The binder covers a surface of exposed strands, neighbouring helices and loops, and the C-terminal tail of an FeS cluster biogenesis domain-containing protein from Anaerobacillus. The target sequence may be just one domain of that protein.

Target: MEILFTEAAHNYINEYLKCEGALLLFYDTDGCGCAVNGVPVLFITSQKDVEMLEQIKTNGIPIYMYKKHTVFFDDQLNIDYVNGRLKLFSKNQVFVHKMAFKKLENHE

Starting nanobody: QVQLQESGGGLVQAGGSLRLSCAASGNTRGIFEYGWYRQAPGKEREFVASIRIFGSTDYADSVKGRFTISRDNAKNTVYLQMNSLKPEDTAVYYCAVDDYSSYDVSDEYDYWGQGTQVTVSS

The two are predicted to dock like this:
Amino acid sequence: MEILFTEAAHNYINEYLKCEGALLLFYDTDGCGCAVNGVPVLFITSQKDVEMLEQIKTNGIPIYMYKKHTVFFDDQLNIDYVNGRLKLFSKNQVFVHKMAFKKLENHE
Amino acid sequence: QVQLQESGGGLVQAGGSLRLSCAASGNTRGIFEYGWYRQAPGKEREFVASIRIFGSTDYADSVKGRFTISRDNAKNTVYLQMNSLKPEDTAVYYCAVDDYSSYDVSDEYDYWGQGTQVTVSS
């Protein structure tokens, strides 16, 4: 599995990531586990939250995922910044047109 | 909108235990983090514990090893198990949540409960 950023997406994400944090692509199934109605969300979180997770190959910033979530996507994904929001898609489909992007508070 | 209802507060002797609950209702689909905060008289509100939808937990140093945050996925409810309580744990405890439906990148919590009083007597 590989995730490619456009230049626009890479620049937008870096405004918030800076030199801290880690990117987590999370597939939120609302606890159901069946996953056909999941919502992809991109989090900036701490390195400790992702240290045991799968690192996904990218053309820039490392992305981490739970291995069990990777099966719901295609082998190659793109992240673009369009109309003021991040978009997640492949050659075959758009997974989310306006992907939520959240920076998590560090309480340490 | 999300509405939060805390319960389980009360009066307990030092060394005792309480379990707080925070039930979320309304549009709960996008909740990704629950937090507990507390405010003692004359002090600023302080972080106690948090739990995220991906299972990560965090605790203030003052409660580590004594308090445990947990979540019931089916009930949209988060719990704070408070053991080995001390008089300095006396405070109003607030539940708060953050959700991703707003698409705001901010790390501020979007919704807060009204609070529940915990009083620990010596």

Nothing here comes from the bench: structures and outcomes are all computed. Residues are numbered sequentially along each chain, not by an antibody scheme. Every replacement is in the binder, and each mutant is built from and compared with the current lead, initially the starting nanobody.

## Asparagine in CDR1

What does Arg29→Asn do? The arginine forms a salt bridge with target Asp28, lies against target Asp30 and hydrogen-bonds to the target backbone at Asp28 and Asn37.

The mutant is predicted to bind more weakly, and its placement is uncertain. Short, neutral asparagine probably cannot match arginine's reach into this acidic patch.

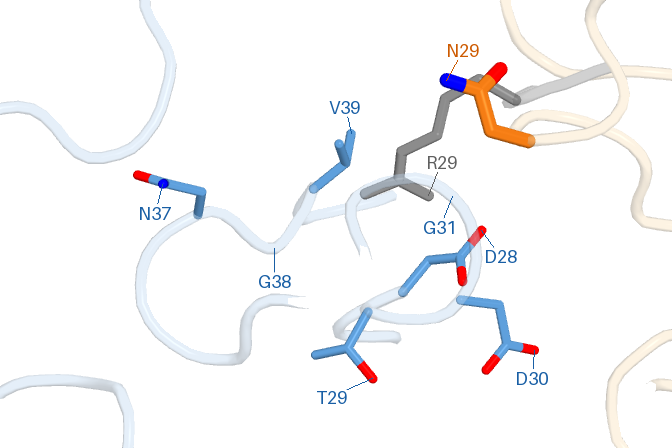
Arg29→Asn near target Asp28, Asp30 and Asn37, with the old side chain gray, the new one orange and target residues blue. These views use one predicted model apiece and draw its polar contacts as dashes; some don't hold up in repeat predictions, and the text doesn't count them.

## Positions 29, 103 and 104

How do Arg29→His, Tyr103→Glu and Asp104→Met fare together? Besides Arg29's contacts, these involve Tyr103's packing against target Arg85 and Lys98 through Ala100, and Asp104's backbone hydrogen bond to target Lys102.

The calculation disfavors them and yields no reliable pose. Losing the arginine may again contribute, but the effects cannot be separated.

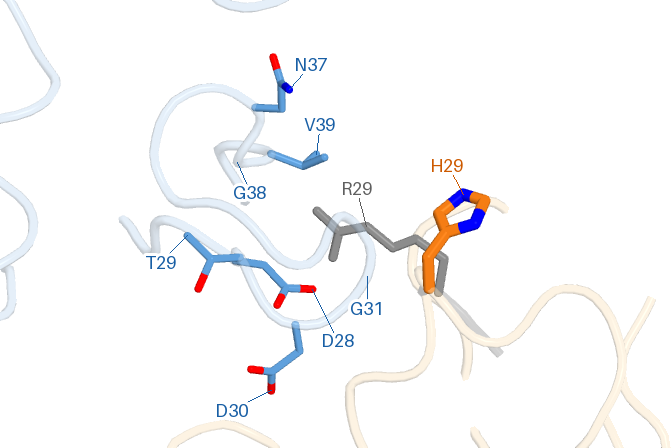
Arg29→His near target Asp28, Asp30 and Asn37.

## A methyl group in CDR3

Does Ser106→Thr matter, when the serine only grazes target Lys102 and Lys103?

This mutant is predicted to bind more tightly and becomes the current lead. Threonine brushes target Tyr16, and binder Ile53 gains contact with target Phe43. Such small changes explain little, though the branched side chain may steady the loop.

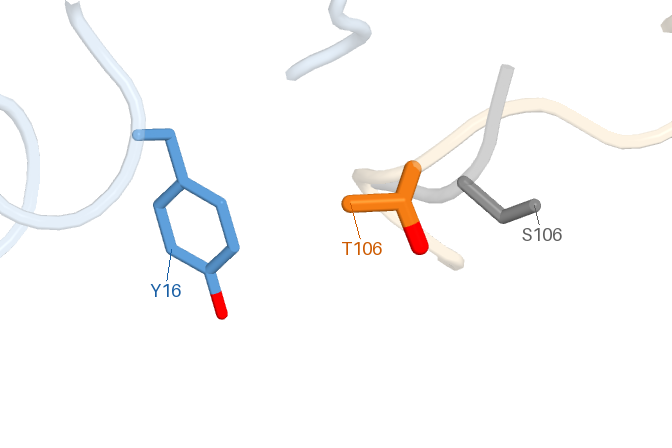
Ser106→Thr beside target Tyr16.

## Shifting charges

What follows from Ile53→Lys, Asp98→Gly and Ser102→Asp? Ile53 rests on target Phe26, Asp28 and Phe43, Asp98 has no lasting target contact, and Ser102 hydrogen-bonds to target Lys102.

The calculation favors the trio, and all three are carried forward. Lys53 still lies against target Phe26 and adds salt bridges to target Asp28 and Asp30. Asp102 only skims target Lys102, which now pairs with binder Asp110. Better charge matching is plausible, though no single replacement can take the credit.

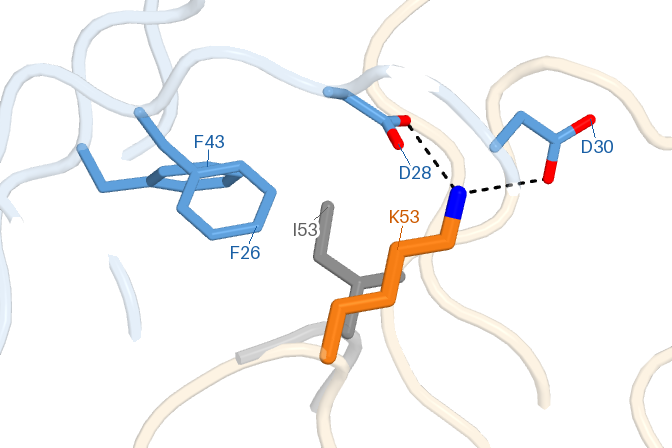
Ile53→Lys among target Phe26, Asp28, Asp30 and Phe43.

## Positions 52 and 104

What about Arg52→Ser with Asp104→Lys? Arg52 pairs with target Asp49, leans on target Leu104 and hydrogen-bonds to the backbone of target Glu105. Asp104's backbone bonds to target Lys102.

Predicted binding is much weaker, with no dependable pose. Serine probably cannot span arginine's partners, and the new lysine may be repelled by the target's nearby lysines.

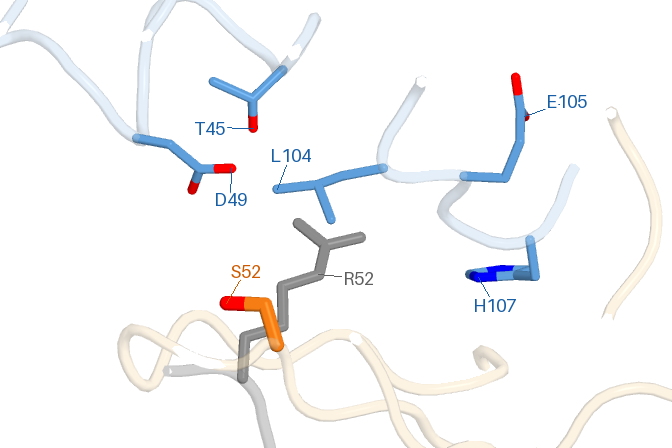
Arg52→Ser near target Asp49, Leu104 and Glu105.

## Positions 50, 55 and 103

How does the interface take Ser50→Asn, Gly55→Arg and Tyr103→Phe? Ser50 grazes target His107, Gly55's backbone hydrogen-bonds to target Tyr66, and Tyr103 sits against target Arg85 and Ala100.

The mutant is disfavored. Asn50 stays marginal and Phe103 keeps the packing, adding target Lys98, but Arg55 makes no steady contact. The lost bond may be the cost, since glycine permits backbone shapes that arginine resists.

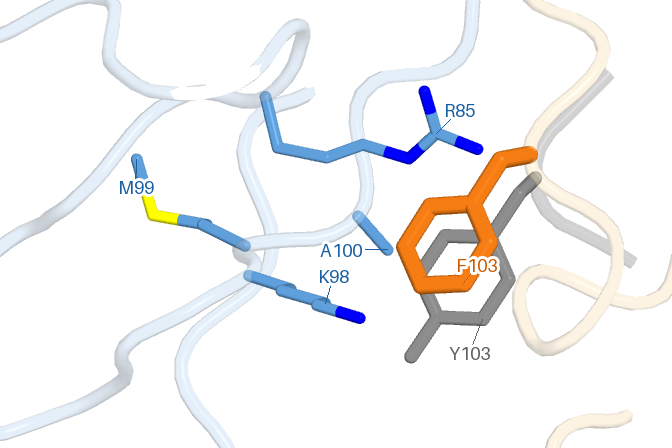
Tyr103→Phe beside target Arg85, Lys98 and Ala100.

## A ring at 53

What happens with Lys53→Tyr, where the lysine touches target Phe26 and bridges to target Asp28 and Asp30?

Binding is predicted to weaken. Tyrosine finds no lasting partner, suggesting that this acidic edge suits a flexible, positive side chain better than a bulky ring.

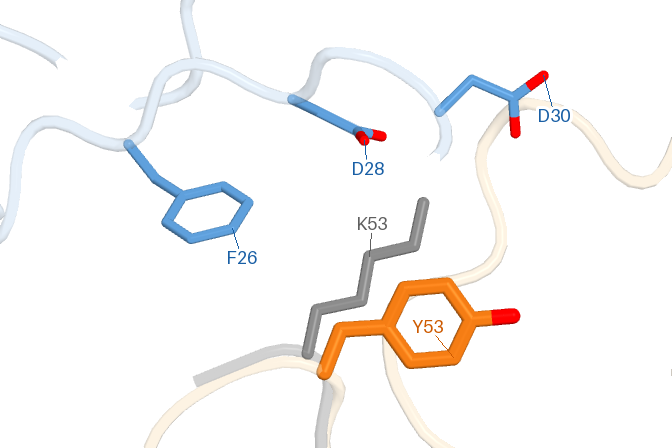
Lys53→Tyr near target Phe26, Asp28 and Asp30.

## Two CDR3 tyrosines

What comes of Tyr103→Phe with Tyr109→His? Tyr103 lies on target Arg85 and Ala100, while Tyr109 just reaches target His107.

Predicted binding is essentially unchanged, and the current lead stays. Phe103 retains the packing and adds target Lys98, while His109 brushes target Glu105. The hydroxyl at 103 seems dispensable, which points to position 50 or 55 for the earlier loss.

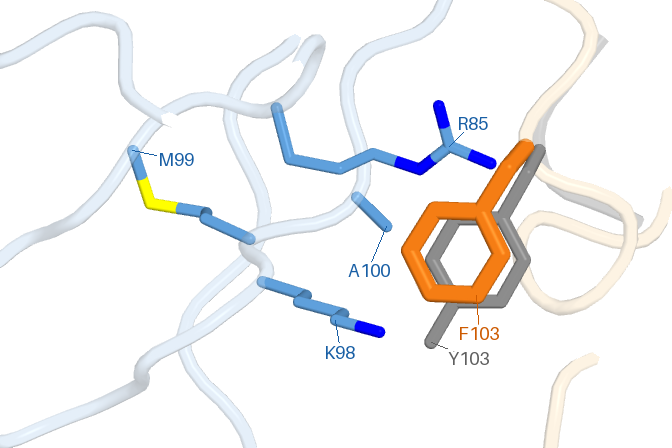
Tyr103→Phe with target Arg85, Lys98, Met99 and Ala100.

## A hydroxyl at 54

What is the effect of Phe54→Tyr? The phenylalanine nestles among target Leu24, Phe26, Phe43, Tyr66 and Leu104.

The calculation strongly disfavors it and cannot place the binder confidently. This hydrophobic pocket probably offers the hydroxyl neither room nor a hydrogen-bond partner.

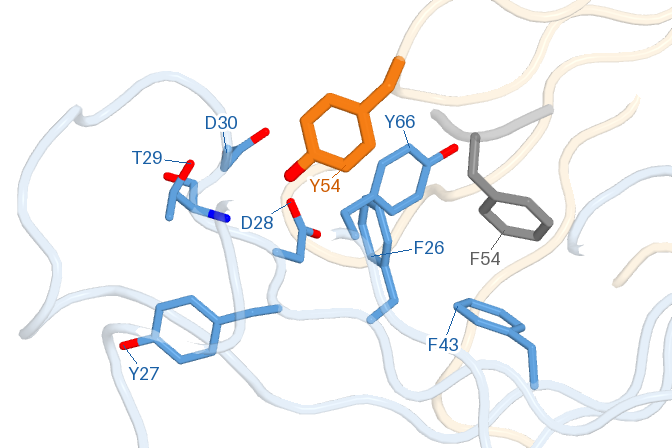
Phe54→Tyr, overlaid on the current lead's pose, near target Phe26, Phe43 and Tyr66.

## A branched chain at 103

How does Tyr103→Ile fare against target Arg85 and Ala100, where the ring now rests?

The mutant is predicted to bind more weakly. Isoleucine touches both residues, but although other hydrogen bonds appear, binder Val105 and Asp107 lose their backbone bonds to target Lys103 and Lys102. A flat ring, whether tyrosine or phenylalanine, may position the loop better.

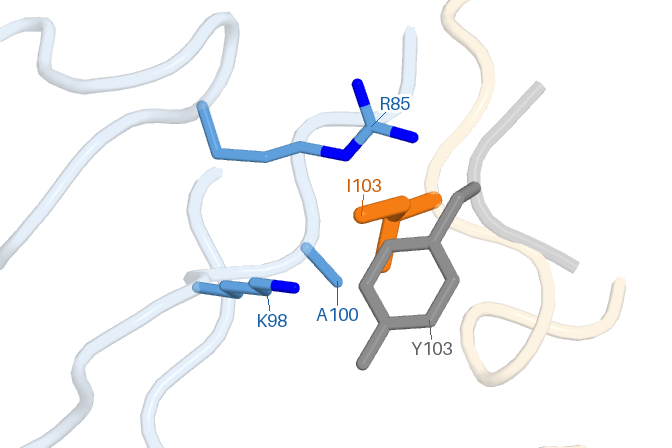
Tyr103→Ile beside target Arg85, Lys98 and Ala100.

## Three aromatic replacements

What do Arg29→Phe, Tyr109→Phe and Asp110→Trp bring? Arg29 pairs with target Asp28 and Asp30, Tyr109 skims target His107, and Asp110 pairs with target Lys102.

They are heavily disfavored, leaving the pose unresolved. Removing salt bridges at two separate sites is a likely cause.

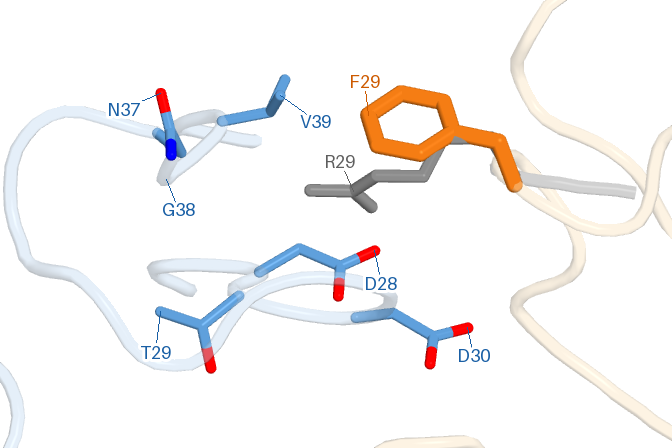
Arg29→Phe near target Asp28, Asp30 and Asn37.

## Two peripheral acids

Do Glu33→Ile and Asp99→Val make a difference? The old side chains only graze target His107 and Lys102, respectively.

Tighter binding is predicted, and this mutant becomes the current lead. Ile33 brushes target Leu104, and Val99 remains marginal. Binder Asp58 gains contacts with target Asn106 and His107, while binder Arg29 gives up its bonds to target Asp28 and Asn37. Shedding two acids with no firm target partner may help indirectly, but the contacts leave the reason open.

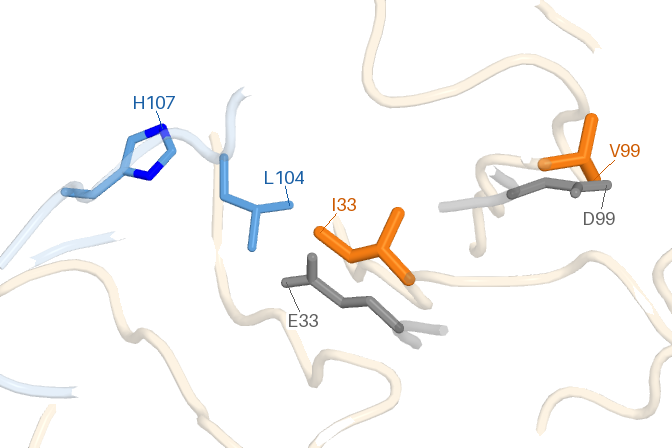
Glu33→Ile and Asp99→Val with target Leu104 and His107.

## Positions 32, 52 and 53

What results from Phe32→Asp, Arg52→Thr and Lys53→Asn? Phe32 covers target Phe43, Lys102 and Leu104, Arg52 holds target Leu104 and Glu105, and Lys53 bridges to target Asp28 and Asp30.

The mutant is predicted to bind far more weakly and has no trustworthy pose. Placing an acid against hydrophobic residues while removing two positive charges probably compounds the damage.

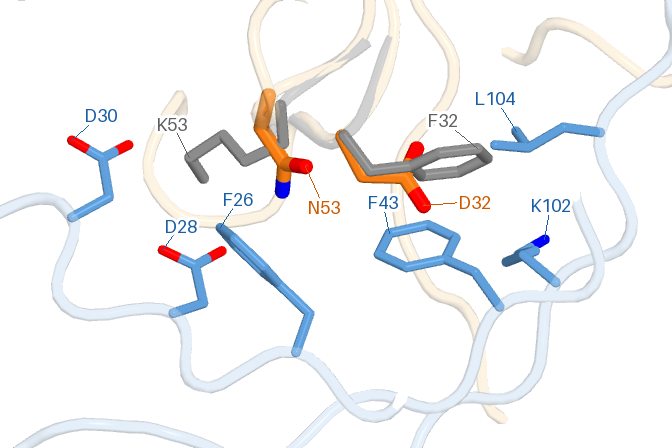
Phe32→Asp and Lys53→Asn, overlaid on the current lead's pose, near target Asp28, Asp30, Phe43 and Leu104.

## Along CDR3

How do Asp104→Glu, Val105→Glu and Glu108→Met perform? Asp104 and Val105 bond through their backbones to target Lys102 and Lys103, and Val105 also contacts target Tyr16 and Phe101. Binder Glu108 lies against target Leu104 and Glu105, hydrogen-bonding to the latter's backbone.

The calculation is strongly against this mutant. Both new glutamates merely graze the target, and Met108 keeps the packing without the hydrogen bond. A charge on valine's aromatic neighbours may dislodge the loop, apparently outweighing any relief of repulsion at 108.

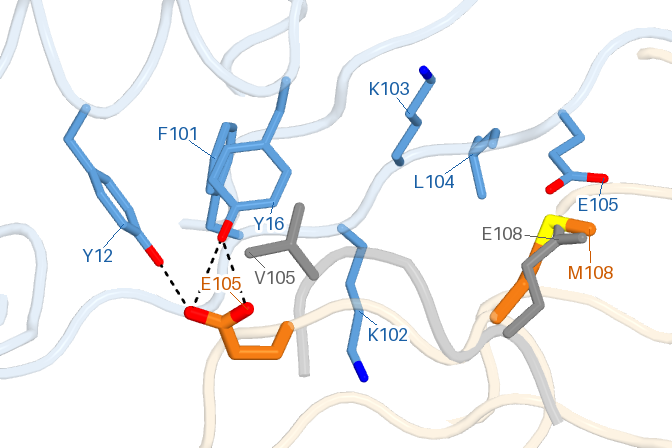
Val105→Glu and Glu108→Met near target Tyr16, Phe101, Leu104 and Glu105.

## Polar residues in CDR2

What about Ser56→Asn with Asp58→Ser? Ser56 hydrogen-bonds to target Asp49, and Asp58 to target His107 and the tail's backbone.

Much weaker binding is predicted, with no settled pose. These bonds probably depend on side-chain length, though either replacement could be responsible.

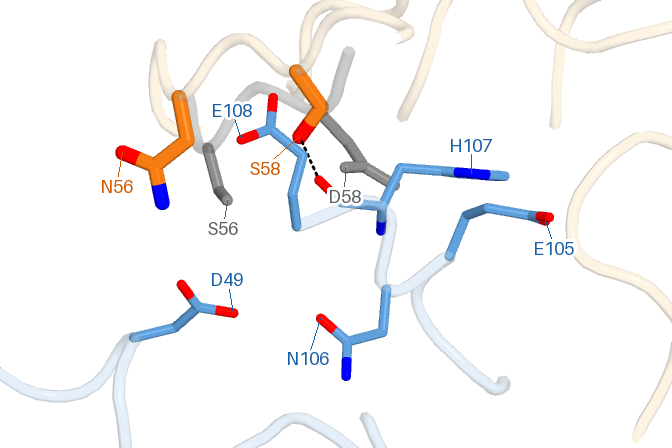
Ser56→Asn and Asp58→Ser near target Asp49, Asn106, His107 and Glu108.

## Positions 28 and 104

What do Thr28→Met and Asp104→Gly change? Thr28 has no steady target contact, and Asp104's backbone bonds to target Lys102.

The pair is sharply disfavored. Met28 also finds no partner, while Gly104 loses the bond and only brushes target Tyr12 and Phe101. Binder Val105's backbone bond and binder Asp102's salt bridge to target Lys102 also vanish, suggesting that glycine loosens the loop.

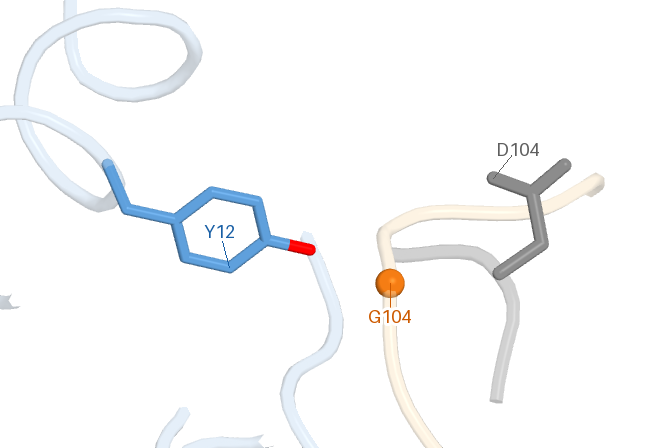
Asp104→Gly near target Tyr12, with the current lead overlaid on the mutant's pose.

## Positions 54, 105 and 106

How do Phe54→Tyr, Val105→Pro and Thr106→Ser combine? Phe54 fills its hydrophobic pocket, Val105 pairs its backbone with target Lys103, and both Val105 and Thr106 touch target Tyr16.

Predicted binding falls steeply, and no clear pose emerges. Tyr54 was already costly alone, proline lacks a backbone NH for hydrogen bonding, and serine undoes an earlier gain.

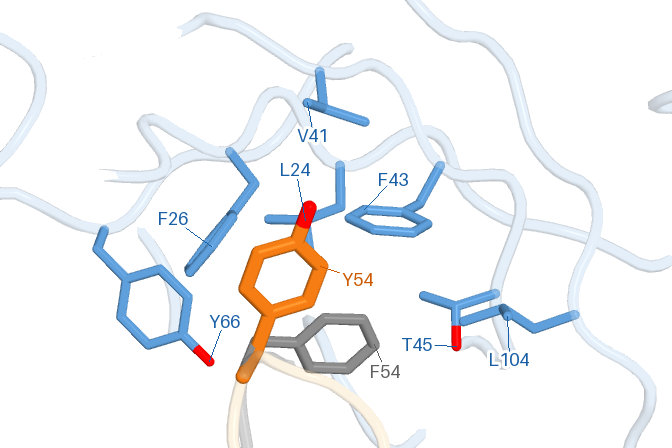
Phe54→Tyr, overlaid on the current lead's pose, among target Leu24, Phe26, Phe43, Tyr66 and Leu104.

## What the target wants

The best design carries Glu33→Ile, Ile53→Lys, Asp98→Gly, Asp99→Val, Ser102→Asp and Ser106→Thr. It is predicted to bind much more tightly than the start, with a confidently modelled interface.

Final nanobody: QVQLQESGGGLVQAGGSLRLSCAASGNTRGIFIYGWYRQAPGKEREFVASIRKFGSTDYADSVKGRFTISRDNAKNTVYLQMNSLKPEDTAVYYCAVGVYSDYDVTDEYDYWGQGTQVTVSS

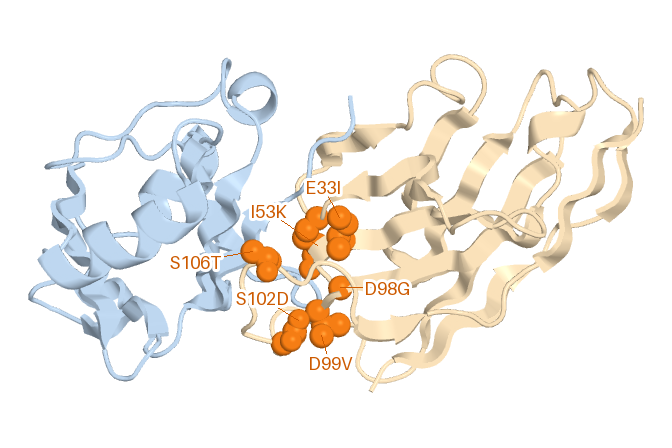
The final complex, with the target pale blue, the binder pale orange and the side chains that differ from the start as orange spheres.

The predictions favor a hydrophobic centre, with binder Phe54, Phe32 and Tyr100 around target Phe43, bordered by matched charges: binder Lys53 against target Asp28 and Asp30, and binder Asp102 against target Lys102. In CDR3 they favor a ring at 103, threonine at 106, and Asp104 and Val105 bonding through their backbones to the target's 102–103 strand. Binder Arg52, Ser56 and Asp58 hold target Asp49 and the tail, though they were only tested in combinations. Binder Arg29 mattered early but has no firm contact in the final model.

The predictions argue against tyrosine at binder position 53 or 54 and isoleucine at 103. Less certainly, they also discourage acids at 32 or 105, and glycine at 104 or proline at 105, which may disrupt the backbone pairing.